Scientist: How does a small binder grip a site that mixes exposed aromatic and aliphatic side chains with arginines and polar loops? The target is ribosomal RNA small subunit methyltransferase A from Lygus hesperus.

Target sequence: MTYRHLLFMQQRLMAQLRLGYKDKFSLYVDKKRHVIDCTALCMSCNRLEQETLGHFILLCPIYKPYRLHYLQRFVPESCTIPAERVDSTMLDLLNCSDDLDKVAAICRYVRSALRLRSFSLNE

Starting binder, 63 residues: QKLKPKYDFDKLSDEEKSKFFKLFFRWEKLYTKDDKSDEDYRELKRLEKEIKQFFREQRKKVQ

Colleague: It has to bury the greasy parts while giving the polar groups partners. Here an N-terminal loop and two helices share that job. All structures and outcomes we discuss are computed predictions, untested by experiment.

Scientist: If the binder carries P5S/D10P, how does it fare?

Colleague: Likely worse than the start, which stays the working design. In the binder's loop, Ser5 adds a hydrogen bond to target Asn46. But Asp10 formed a salt bridge with target Arg47 and lay against Pro61, whereas Pro10 only grazes Cys45 and Arg47. The lost charge pair may be the cost, though the swaps come together.

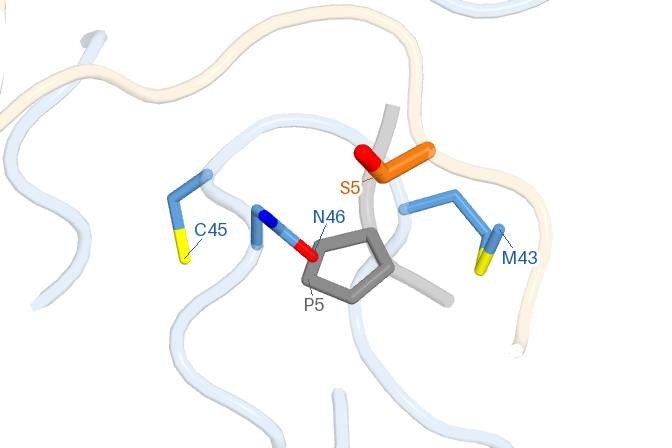
P5S near target Met43, Cys45 and Asn46, with the old side chain gray, the new one orange and target residues blue. The close-ups each come from a single predicted structure, whose polar contacts are dashed; the discussion ignores those that don't recur across predictions.

Scientist: Tighter or looser with I51L?

Colleague: Looser, by prediction. Either residue, in the second helix, touches target Phe119, but binder Tyr31 loses target Asp30 and binder Phe55 loses Ile62. Despite a new backbone hydrogen bond from binder Tyr7 to Asn46, the different branching may disturb the fit.

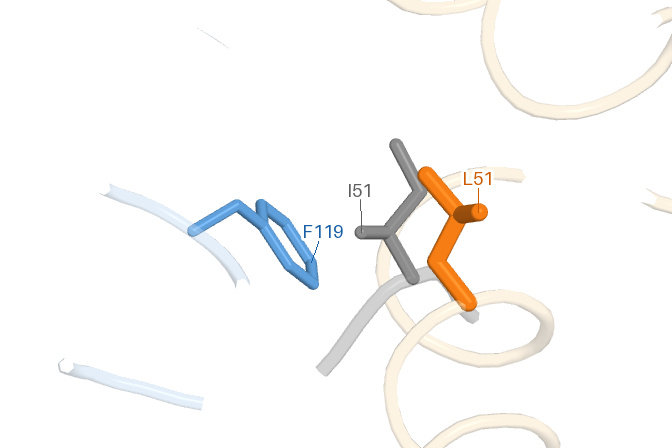
I51L beside target Phe119.

Scientist: What does L3F do to binding?

Colleague: No change is expected. Loop residue Leu3 brushes target Leu41, while Phe3 rests against Leu41, Cys42, Met43 and Leu48. That extra contact brings no evident benefit, and the starting design stays.

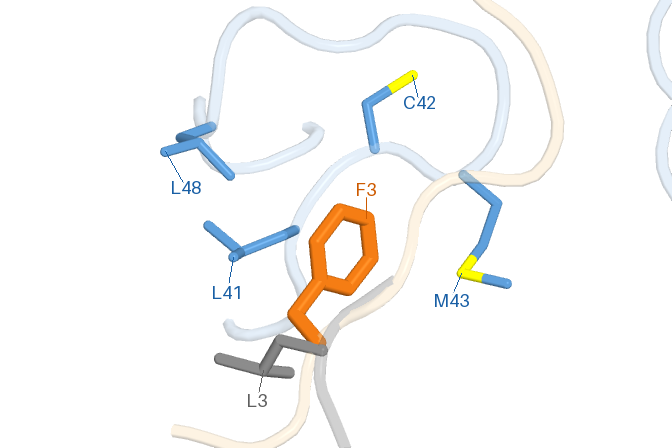
L3F with target Leu41, Cys42, Met43 and Leu48.

Scientist: Is L3F/F21Y stronger, weaker or unchanged?

Colleague: Stronger in the model, and it becomes the working design. In the first helix, Phe21 lay against target Pro65 and Tyr66. Tyr21 keeps Pro65, and its hydroxyl allows a hydrogen bond to the Ile62 backbone. Phe3 has no lasting contact here and was neutral alone, so Tyr21 probably supplies the gain.

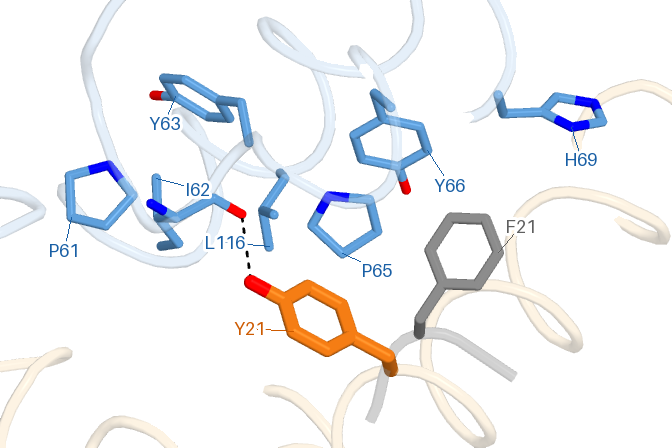
F21Y among target residues including Ile62, Pro65 and Tyr66.

Scientist: Does L12I make a better binder?

Colleague: No, it is predicted to be no different. Neither side chain at this loop position settles against the target, and we keep Leu12.

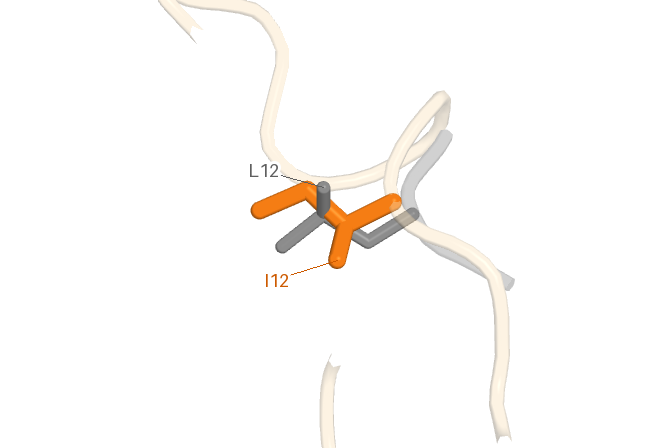
L12I, with no target residue close enough to draw.

Scientist: Would E28Q beat the working design?

Colleague: No, it is predicted to bind far more poorly. Glu28, in the first helix, hydrogen-bonds to target Ser112, forms a salt bridge with Arg115 and packs against both. Neutral Gln28 hydrogen-bonds to both but loses the charge pairing and the packing against Arg115. Those losses may matter together in this design.

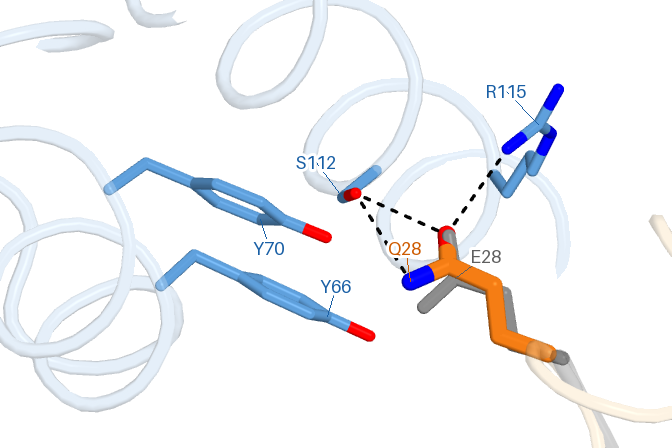
E28Q with target Tyr66, Tyr70, Ser112 and Arg115.

Scientist: How would the binder fare with F24Y?

Colleague: Likely worse. Phe24, also in the first helix, nestles among target Tyr66, Arg115, Leu116 and Phe119. Tyr24 gains a hydrogen bond to the Leu116 backbone but gives up Tyr66 and Arg115, and binder Glu28 loses its packing too. Making room for the hydroxyl seems to disrupt a snug arrangement.

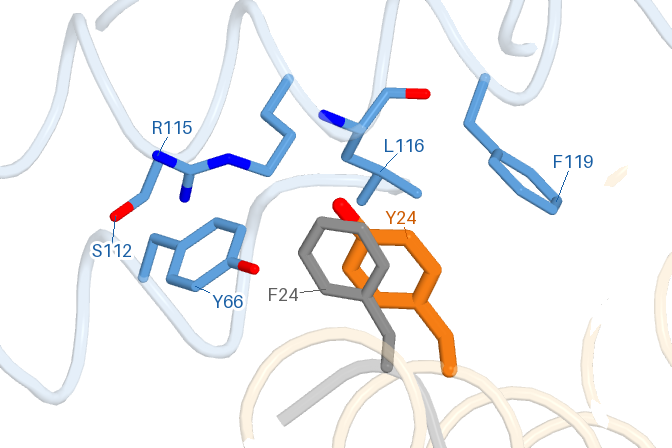
F24Y amid target Tyr66, Ser112, Arg115, Leu116 and Phe119.

Scientist: Does F25L tighten or loosen binding?

Colleague: It loosens it, the model says. Next along that helix, Phe25 leans on target Tyr66, while Leu25 finds no stable partner. Losing that contact is a plausible cause.

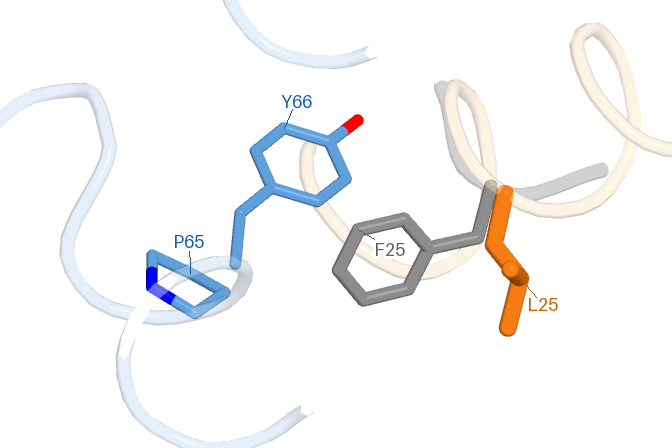
F25L near target Pro65 and Tyr66.

Scientist: What follows from F25D?

Colleague: Predicted binding becomes stronger, and the swap joins the working design. Asp25 replaces ring packing with a hydrogen bond to target Tyr66, whose hydroxyl suits a carboxylate. Binder Tyr21 also regains Tyr66, binder Glu48 meets Phe119, and binder Tyr7 forms a backbone hydrogen bond with Asn46. Engaging Tyr66 seems more important here than being hydrophobic.

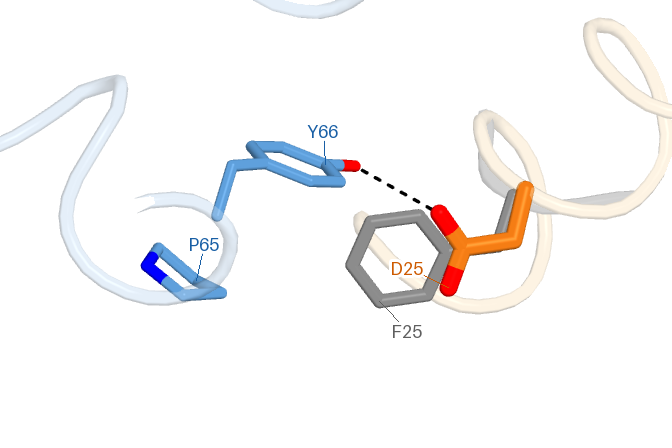
F25D near target Pro65 and Tyr66.

Scientist: Where would you place K4R/D34E: stronger, weaker or unchanged?

Colleague: Unchanged, as modelled, so neither is kept. Both loop swaps preserve charge. Lys4 only skims target Met43, and Arg4 makes no sustained contact, nor does either acid at position 34.

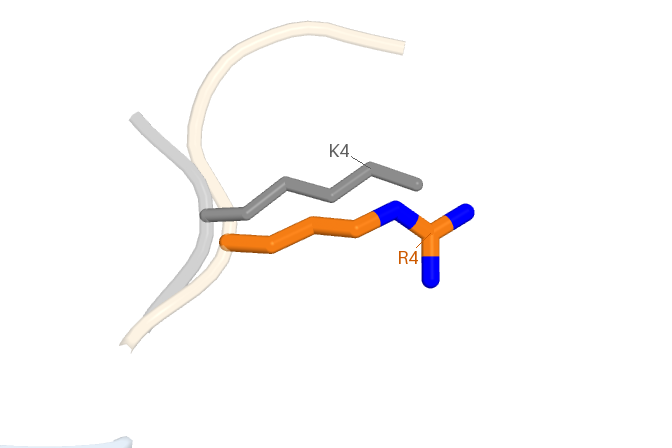
K4R, with no target residue close enough to draw.

Scientist: Is P5A/E39S an improvement?

Colleague: No, predicted binding is about the same, and the working design stands. Ala5 sits against target Asn46, which Pro5 now merely brushes. Position 39, in the second helix, engages nothing either way.

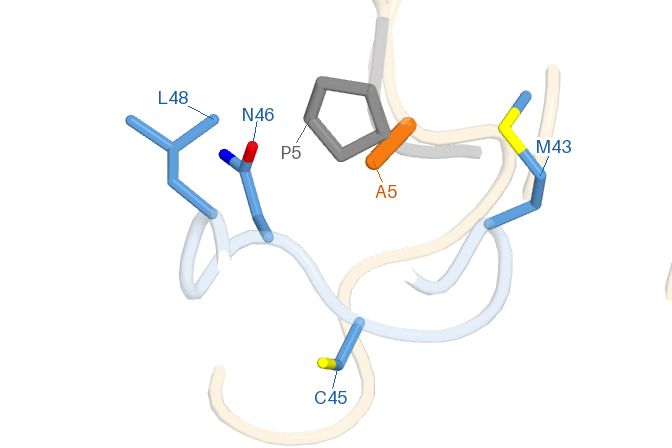
P5A with target Met43, Cys45, Asn46 and Leu48.

Scientist: Is the E28T version the better binder?

Colleague: No, it is expected to be much poorer. Thr28 hardly reaches target Arg115, and Glu28's salt bridge, its hydrogen bond to Ser112 and its packing all disappear. Threonine is probably too short to span the gap.

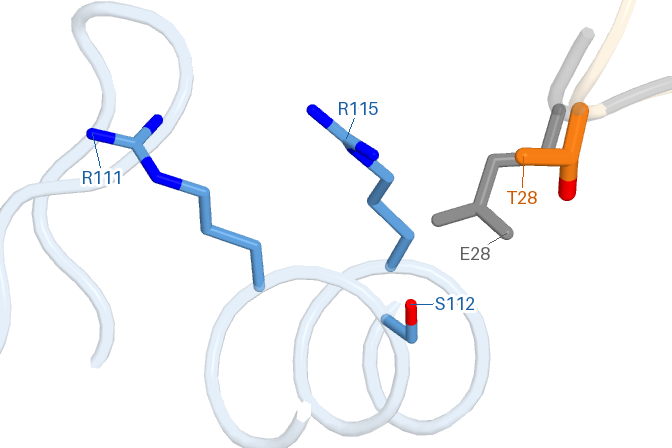
E28T facing target Arg111, Ser112 and Arg115.

Scientist: How would K36R compare?

Colleague: Likely on par, so Lys36 stays. This loop position holds no contact with the target as either residue. Binder Arg59 stops packing against target Glu123, at no apparent cost.

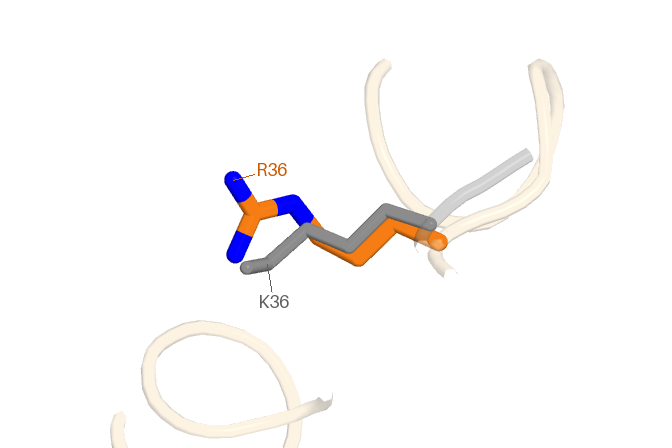
K36R, with no target residue close enough to draw.

Scientist: Tighter or looser with P5A alone?

Colleague: Neither, by prediction, and Pro5 stays. Ala5 again contacts target Asn46 more fully. Binder Lys6 gains a backbone hydrogen bond with Met43 while binder Tyr7 loses one with Asn46, which looks like an even trade.

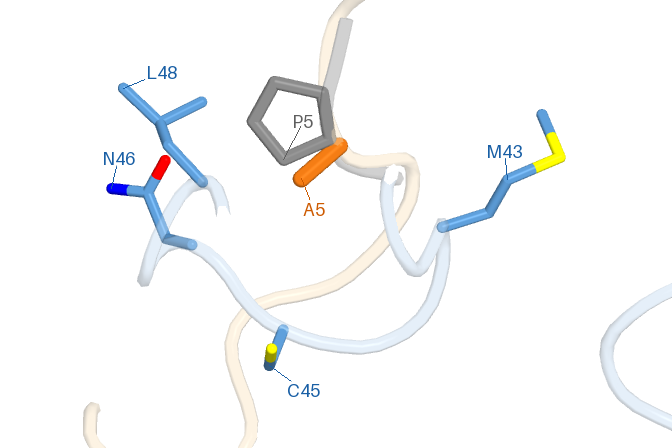
P5A beside target Met43, Cys45, Asn46 and Leu48.

Scientist: What effect does K52A have?

Colleague: Computed binding becomes weaker. Lys52, in the second helix, lies against target Phe119 and Glu123, but Ala52 touches only Glu123. Lysine's long hydrocarbon stem probably helps cover the ring. The hydrogen bond from binder Asp25 to Tyr66 also goes, which may contribute.

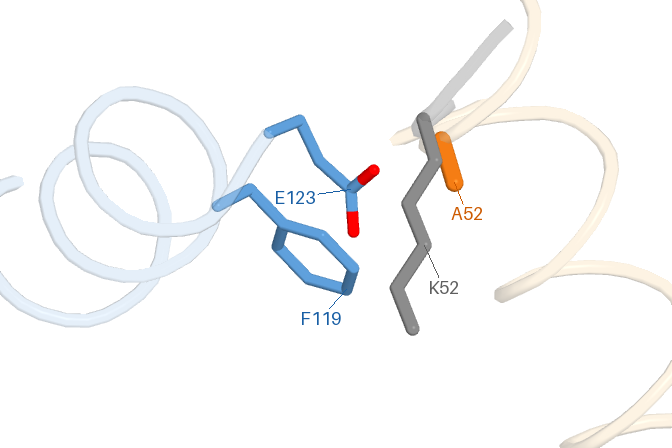
K52A with target Phe119 and Glu123.

Scientist: Now that Asp25 is present, is E28Q stronger, weaker or unchanged?

Colleague: Essentially unchanged in the prediction, and Glu28 stays. Gln28 again trades the salt bridge for a hydrogen bond to target Arg115, but this time it packs against both Arg115 and Ser112. So the charge appears dispensable when that fit survives. The same swap can behave very differently depending on its neighbours.

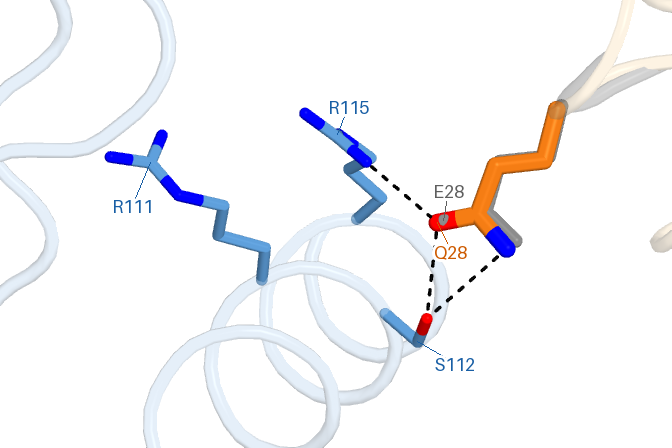
E28Q facing target Arg111, Ser112 and Arg115.

Scientist: Does K4R/P5A make a better binder?

Colleague: No, it is modelled as no different. Arg4 grazes target Met43 as Lys4 does, and Ala5 rests on Asn46, again without a clear gain.

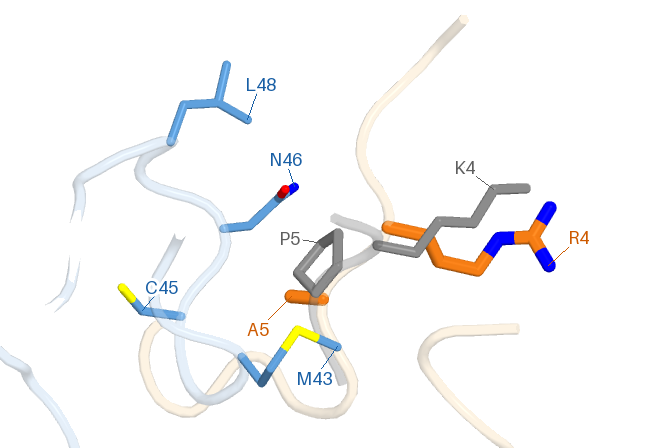
K4R/P5A near target Met43, Cys45, Asn46 and Leu48.

Scientist: Which design comes out best overall?

Colleague: The one carrying L3F/F21Y/F25D. It is predicted to bind far better than the start, with a confidently modelled interface.

Its sequence: QKFKPKYDFDKLSDEEKSKFYKLFDRWEKLYTKDDKSDEDYRELKRLEKEIKQFFREQRKKVQ

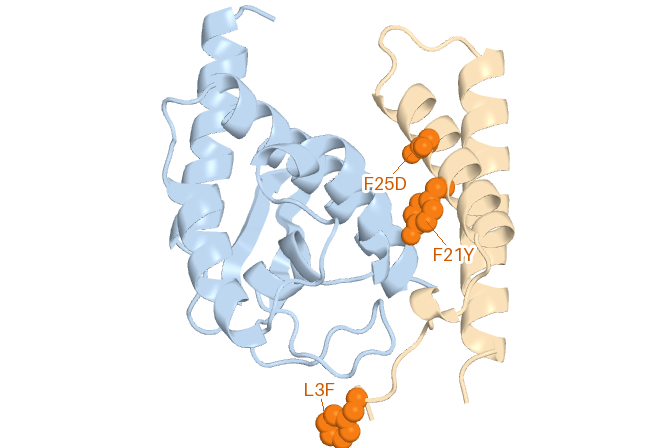
The final complex, with the target pale blue, the binder pale orange and side chains differing from the start as orange spheres.

Scientist: So what does this target want from a binder?

Colleague: The predictions favor a hydrophobic centre with well-placed polar partners around it. Binder Phe24, Ile51 and Lys52 cover target Phe119, helped by Trp27 and Phe55, which no step varies. Tyrosine at 21 reaches the Ile62 backbone, and aspartate at 25 engages Tyr66. Position 28 needs a long polar side chain for Ser112 and Arg115, with glutamate more dependable than glutamine. Asp10, paired with Arg47, seems worth keeping.

They disfavor a hydroxyl on Phe24, leucine at 25 or 51, and short side chains at 28 or 52. Conservative swaps at binder positions that scarcely meet the target offer little either way.